# Fitting a minibinder to mycothiol acetyltransferase

Let's begin with the surface our binder covers on mycothiol acetyltransferase from Micrococcales. It runs from a charged helical edge, across a loop bearing proline and isoleucine, to strands that display hydrophobic side chains. Within this site, the target also offers tyrosines, methionines and backbone groups available for hydrogen bonding.

Here is the target: MSAALIIRPVRPEEYEEAGRVTADAYLASYGDLSESYLSSLRDVEGRLREGDVLVATDQGGAILGSVWVAADGRPLSIDAQPGETDFRQLAVAPTARGRGVGEALTRHVIAVASTRGSHRVFMNSGPQMTGAHALYAKIGFRRLPEREHPIEVEPGRWIDLLAFGLDLDPASA

And here is our starting design, a helical minibinder of 82 residues: MSAFEELFRAFRRGELVYENPEFAREFRRLLRLMKRYANGEISEEEYRRRLEEARRLFRERFGYDLDEVLEAYRKYVLGGLA

The structures and effects on binding are all computed, so take them as plausible estimates rather than measurements.

The binder's helix 1 faces the charged edge, near target Asp43 and Arg49. Helix 2 lies against the target loop from Arg74 to Ile78, and helix 3 reaches across to target Pro150 and Trp158. Helix 5 passes target Arg88 and Gln89, leading into a short tail beside target Asn124.

At each step we compare a variant with the parent, the best design so far. Substitutions always refer to the binder.

## 1. Y18F

With Y18F, we get a poorer predicted binder. The parent's Tyr18, in helix 2, rests against target Arg74 and Pro75, whereas the variant cannot be placed reliably on the target. Only a hydroxyl has gone, which suggests that polarity helps here, although the parent shows no hydrogen bond to explain it. We keep tyrosine.

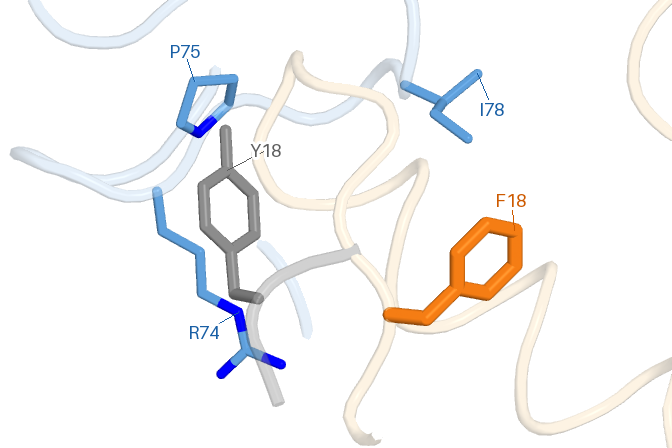
Y18F is overlaid on the parent's pose near target Arg74, Pro75 and Ile78, with the old side chain gray, the new one orange and target residues blue. In every panel, a dashed line is a polar contact in that particular model; the text follows the consensus of the predictions, so the two can differ.

## 2. K75L+Y76R+L81N

K75L+Y76R+L81N leaves predicted binding about level. In helix 5, position 75 trades a hydrogen bond to target Ser36 for packing against target Tyr37, and position 76 leaves target Leu76 and Arg88 for Trp68. In the tail, Asn81 stays against target Met129 but finds new hydrogen bonds to Ala25, Ser29 and Leu90. The whole binder shifts, perhaps balancing losses with gains, and the parent stays.

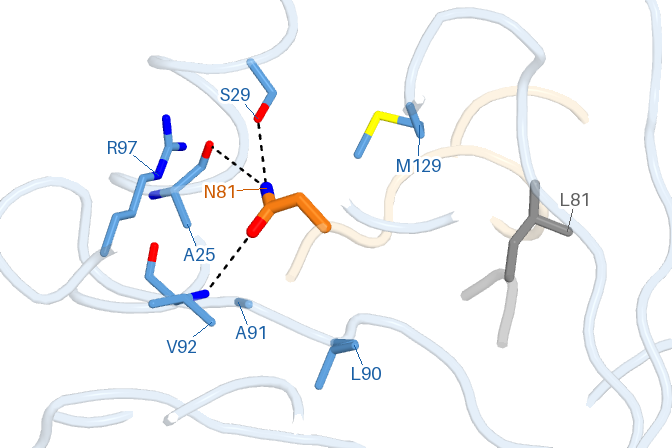
L81N appears near target Ala25, Ser29, Leu90 and Met129, with the parent overlaid on the new pose.

## 3. E19N+K35A+A38R

Next comes E19N+K35A+A38R, a comparable predicted binder. On helix 3, Arg38 keeps the contact with target Pro150, reaches Trp158 and forms a salt bridge with Asp160. However, Ala35 touches target Pro150 in place of lysine's hydrogen bond to the Glu148 backbone, and Asn19 loses a faint contact with target Arg74. These effects may cancel, and none of the substitutions is kept.

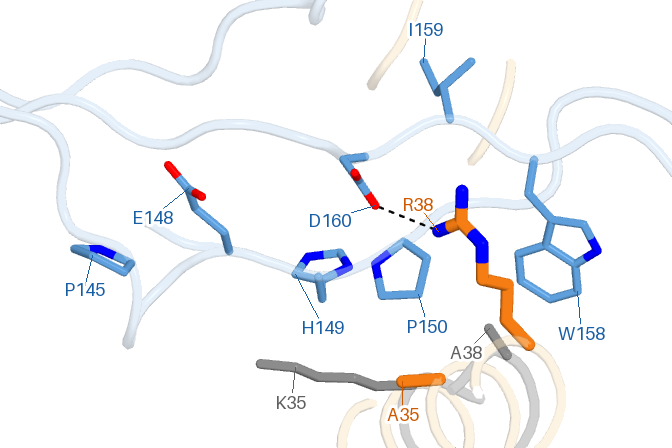
K35A and A38R are shown with target Glu148, Pro150, Trp158 and Asp160.

## 4. Y18L+L78N+A82M

Y18L+L78N+A82M makes a poorer predicted binder. No dependable pose emerges, so we reason from the parent, which we retain. Its Ala82 fits against target Phe87 and Met123, where methionine may be too bulky, and its Leu78 meets target Val153, a poor partner for polar asparagine. The ring at binder position 18 disappears too, so we cannot single out a cause.

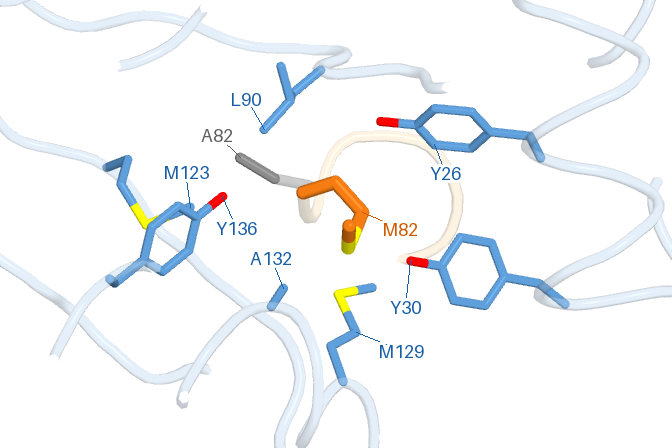
A82M is shown among target Tyr26, Met123, Met129 and Tyr136.

## 5. R13L+L78A+L81A

The combination R13L+L78A+L81A is also a poorer predicted binder, and its placement is uncertain. In the parent, Arg13 touches target Glu50, Leu78 touches target Val153, and Leu81 nestles among target Asn124, Ser125, Met129 and Leu161. Trimming both leucines plausibly removes useful hydrophobic surface, though the change in helix 1 could contribute. We set this variant aside.

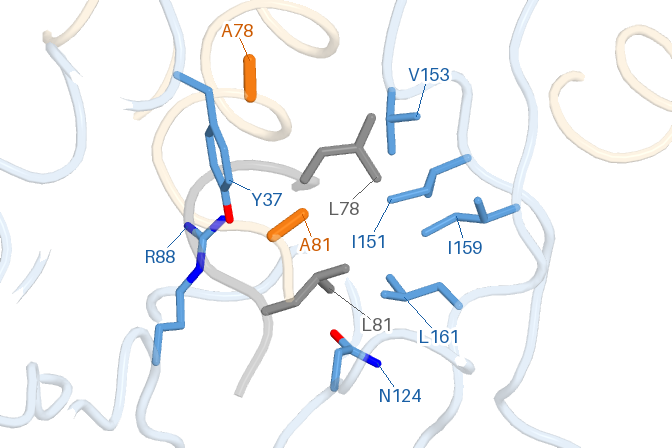
L81A and L78A appear with target Tyr37, Asn124, Val153 and Leu161.

## 6. R28M+M34F+L81I

R28M+M34F+L81I gives a poorer predicted binder, again without a trustworthy pose. Methionine cannot reproduce the hydrogen bond from the binder's Arg28 side chain to the target Ile78 backbone. Phenylalanine puts a rigid ring where flexible Met34 meets target Trp158, and isoleucine moves a branch closer to the tail's backbone. Any of these could matter, and the parent stands.

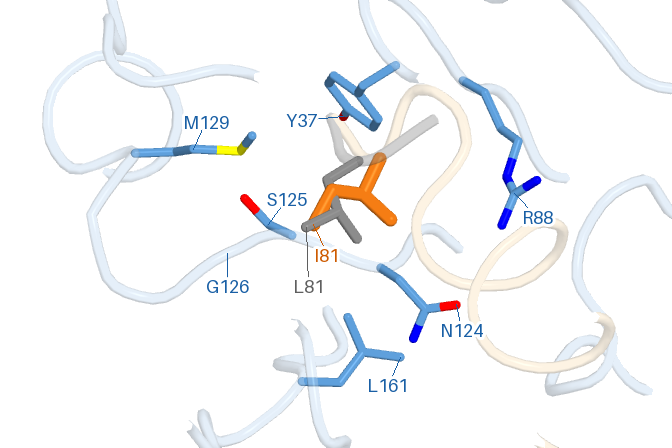
L81I is shown beside target Asn124, Ser125, Met129 and Leu161.

## 7. R12A

R12A is neither a better nor a poorer predicted binder. Arg12, in helix 1, forms a salt bridge with target Asp43 and lies against Gly46 and Trp68, while alanine merely grazes target Glu50. The arginine also sits near the target's positive Arg49, so relief of repulsion may offset the lost attraction. We stay with the parent.

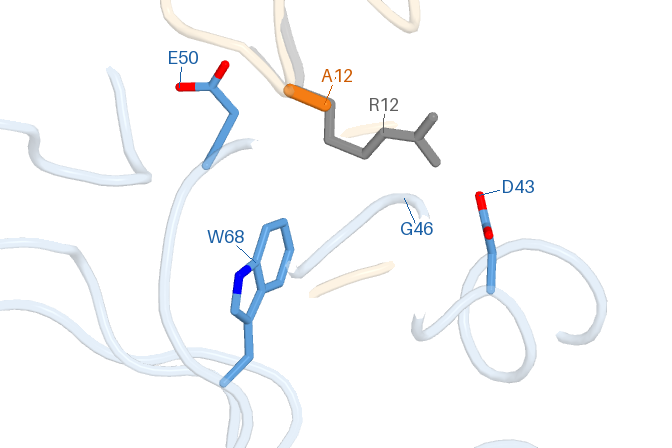
R12A faces target Asp43, Gly46, Glu50 and Trp68.

## 8. A38V

With A38V, we get a far better predicted binder. Alanine at this spot on helix 3 touches target Pro150, while valine reaches both Pro150 and Trp158. The binder's neighbouring Tyr37 now meets that tryptophan as well.

A compact hydrophobic branch probably fills the space beside these two rings. Arginine reaches both in step 3 without a net gain, but it is charged, flexible and accompanied by other substitutions. Here valine is the only change, and this design becomes the parent.

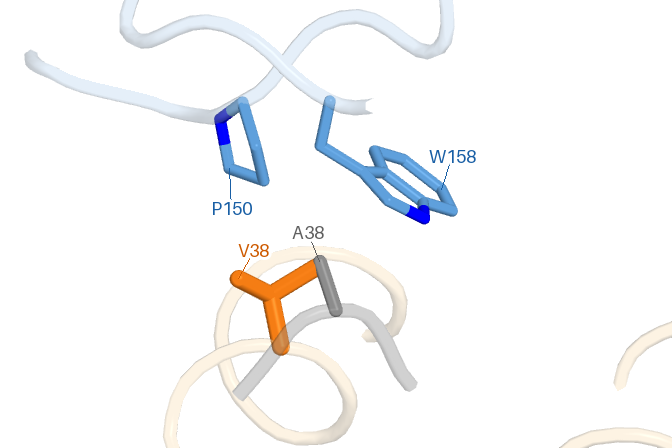
A38V is shown with target Pro150 and Trp158.

## 9. R32Q

R32Q yields much the same predicted binder as our new parent. Although position 32 is on helix 3, neither arginine nor glutamine makes a lasting contact with the target. Elsewhere, a salt bridge appears between binder Arg13 and target Glu50 without evident benefit. We keep Arg32.

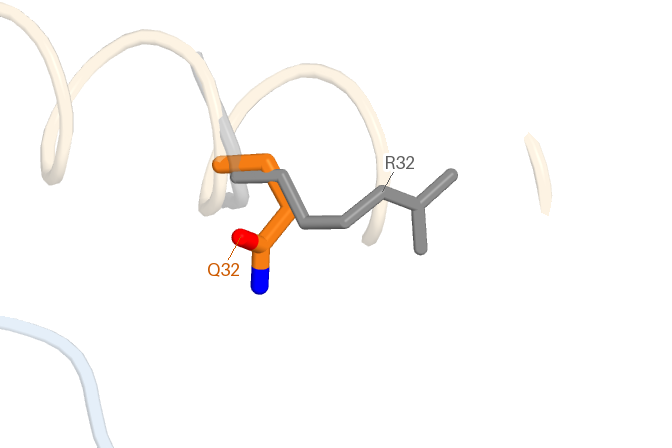
R32Q is shown with no target residue close enough to draw.

## 10. M34A

Predicted binding hardly moves with M34A. Like methionine, alanine touches target Trp158, which suggests that this helix 3 position lies close enough to the ring to do without a long side chain, at least with binder Val38 nearby. The parent is unchanged.

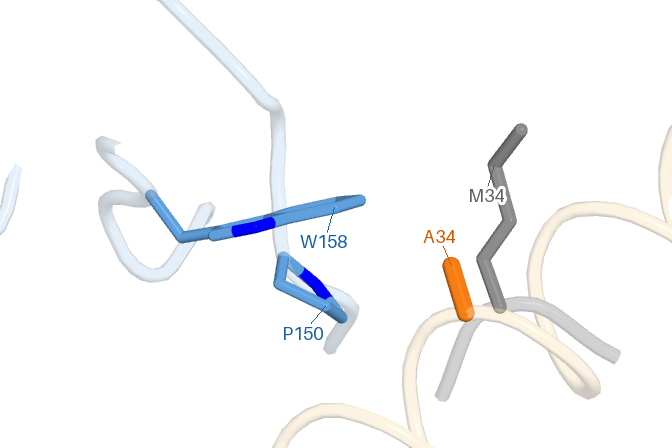
M34A appears beside target Pro150 and Trp158.

## 11. R12K+L81I+A82S

From R12K+L81I+A82S comes a poorer predicted binder. Lys12 loses the salt bridge to target Asp43, though step 7 tolerates that loss. Ile81 keeps leucine's partners. Ser82 gains hydrogen bonds, including to the backbone of target Gln89 and Leu90, but gives up alanine's packing against target Phe87 and Met123.

Those polar contacts may be a poor exchange for a snug methyl group, although serine's effect is not isolated. We discard the variant.

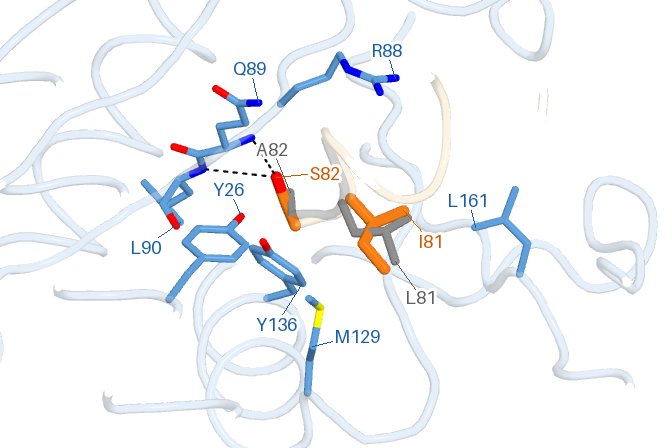
A82S and L81I are shown among target Tyr26, Gln89, Leu90, Met129 and Tyr136.

## 12. R74F

R74F roughly matches the parent as a predicted binder. The binder's Arg74, on helix 5, lies along target Ile151 and Val153, and phenylalanine lies along Ile151 and Glu152. Positive charge therefore seems dispensable here. Binder Tyr37 also loses target Trp158, hinting that this contact is not the main source of the gain in step 8. Arginine stays.

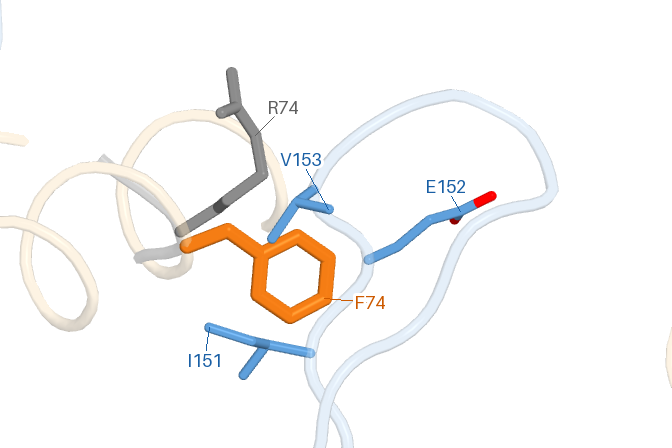
R74F is shown alongside target Ile151, Glu152 and Val153.

## 13. V38K+Y73Q+Y76N

V38K+Y73Q+Y76N produces a poorer predicted binder. Lys38 keeps valine's partners and adds a salt bridge to target Asp160. On helix 5, however, Gln73 only skims target Ile78, His149 and Ile151, where tyrosine packs, and the hydrogen bonds to target Asp79 and His149 vanish. Asn76 hydrogen bonds to target Arg88 but no longer lies against it.

Losing aromatic packing is a plausible cause, as is replacing valine. We keep the parent.

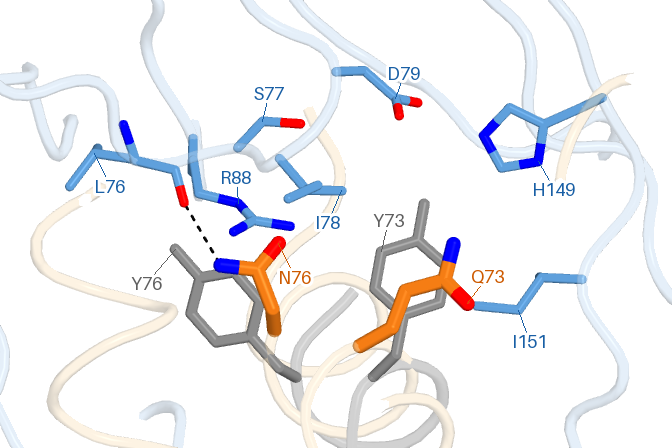
Y76N and Y73Q appear with target Ile78, Asp79, Arg88, His149 and Ile151.

## 14. Y18L+G80Q+A82N

With Y18L+G80Q+A82N, the design is a far poorer predicted binder. Leu18 still meets target Arg74 and Pro75, but the end of the chain comes loose. Gln80 lacks glycine's backbone hydrogen bond to target Gln89, and Asn82 loses alanine's hold on target Phe87, Met123, Asn124 and Tyr136. Larger side chains probably keep this stretch from seating, though position 18 may share the blame. Nothing is carried forward.

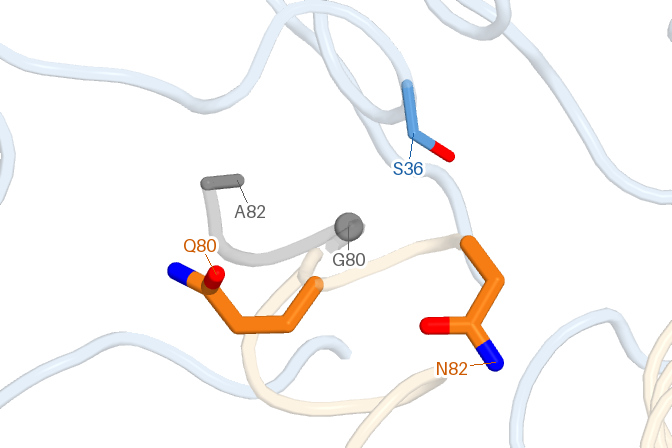
A82N and G80Q are shown near target Ser36, with the parent overlaid on the new pose.

## 15. K75E

K75E makes a better predicted binder. On helix 5, lysine only brushes target Ser36, and glutamate only brushes target Ser34 and Tyr37, so the local contacts do not explain the gain. Farther away, binder Glu19 gains a salt bridge to target Arg74, while binder Arg12 loses its bridge to Asp43. The overall charge balance may be more suitable. We adopt this design as the parent.

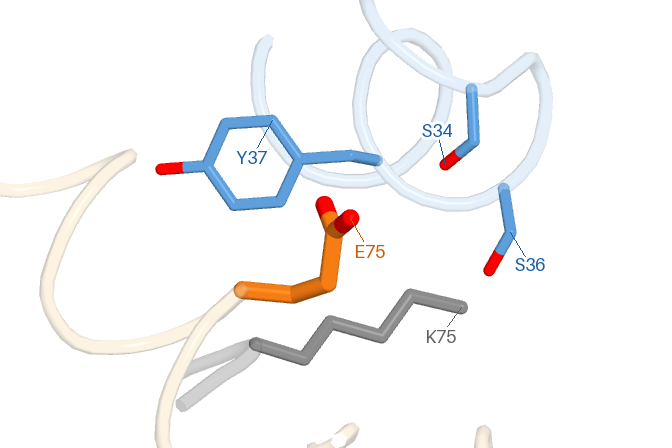
K75E appears beside target Ser34, Ser36 and Tyr37.

## 16. Y18H+Y76F+G79T

Adding Y18H+Y76F+G79T gives a better predicted binder. His18 rests against target Arg74 and Pro75 and adds a hydrogen bond to the Pro75 backbone, consistent with a preference for a polar ring. Phe76 loses tyrosine's side-chain hydrogen bonds but keeps its packing and backbone hydrogen bond with target Arg88.

Where Gly79 offers target Tyr37 a backbone hydrogen bond, Thr79 presses against that residue and bonds through its backbone to target Gln89. We cannot divide the credit, and all three substitutions enter the parent.

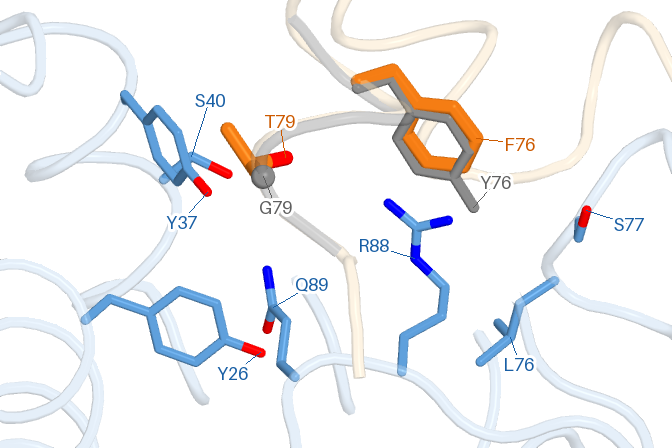
G79T and Y76F are shown with target Tyr37, Leu76, Arg88 and Gln89.

## 17. E53R

After E53R, predicted binding is essentially unchanged. Position 53 is on helix 4, and neither side chain engages the target steadily, which probably explains why reversing the charge matters so little. We retain Glu53.

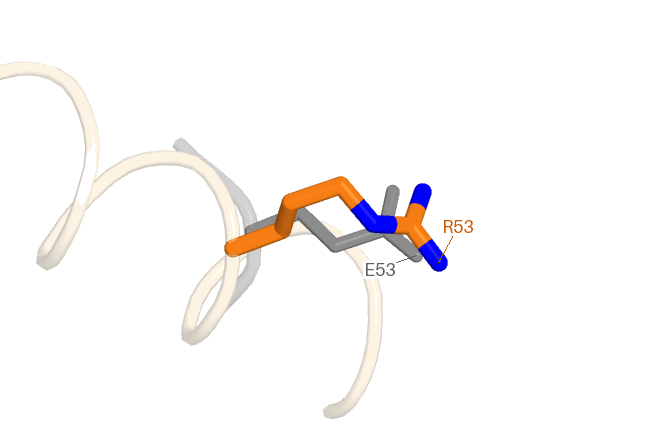
E53R is shown with no target residue near enough to include.

## What this target wants

Our best design is the one from step 16, carrying Y18H+A38V+K75E+Y76F+G79T. It is a far better predicted binder than the start, and its interface is modelled with confidence.

Here is its sequence: MSAFEELFRAFRRGELVHENPEFAREFRRLLRLMKRYVNGEISEEEYRRRLEEARRLFRERFGYDLDEVLEAYREFVLTGLA

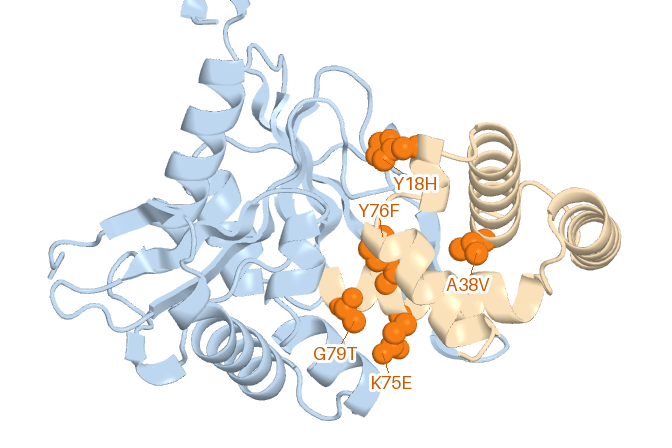
The final complex shows the target in pale blue and the binder in pale orange, with side chains that differ from the start as orange spheres.

The predictions most clearly favor a compact hydrophobic side chain, valine, at binder position 38, against target Pro150 and Trp158. They also favor glutamate over lysine at position 75, for less obvious reasons. At position 18, a polar ring appears to suit target Arg74 and Pro75.

Along helix 5 and the tail, our evidence comes mostly from combined substitutions. The favored arrangement has aromatic rings at binder positions 73 and 76, against target Ile78, Ile151 and Arg88, and threonine at 79 against target Tyr37. The binder then ends in Gly80, Leu81 and Ala82, pairing backbone hydrogen bonds with close packing near target Met129, Phe87 and Met123.

Binder positions 12, 32, 34, 53 and 74 each tolerate the single substitution tried. The predictions argue against phenylalanine at 18, stripping the rings from 73 and 76 together, or crowding positions 80 and 82. Finally, be wary of giving up packing for an extra hydrogen bond or salt bridge, because the variants that make this trade at 76 or 82 are poorer predicted binders.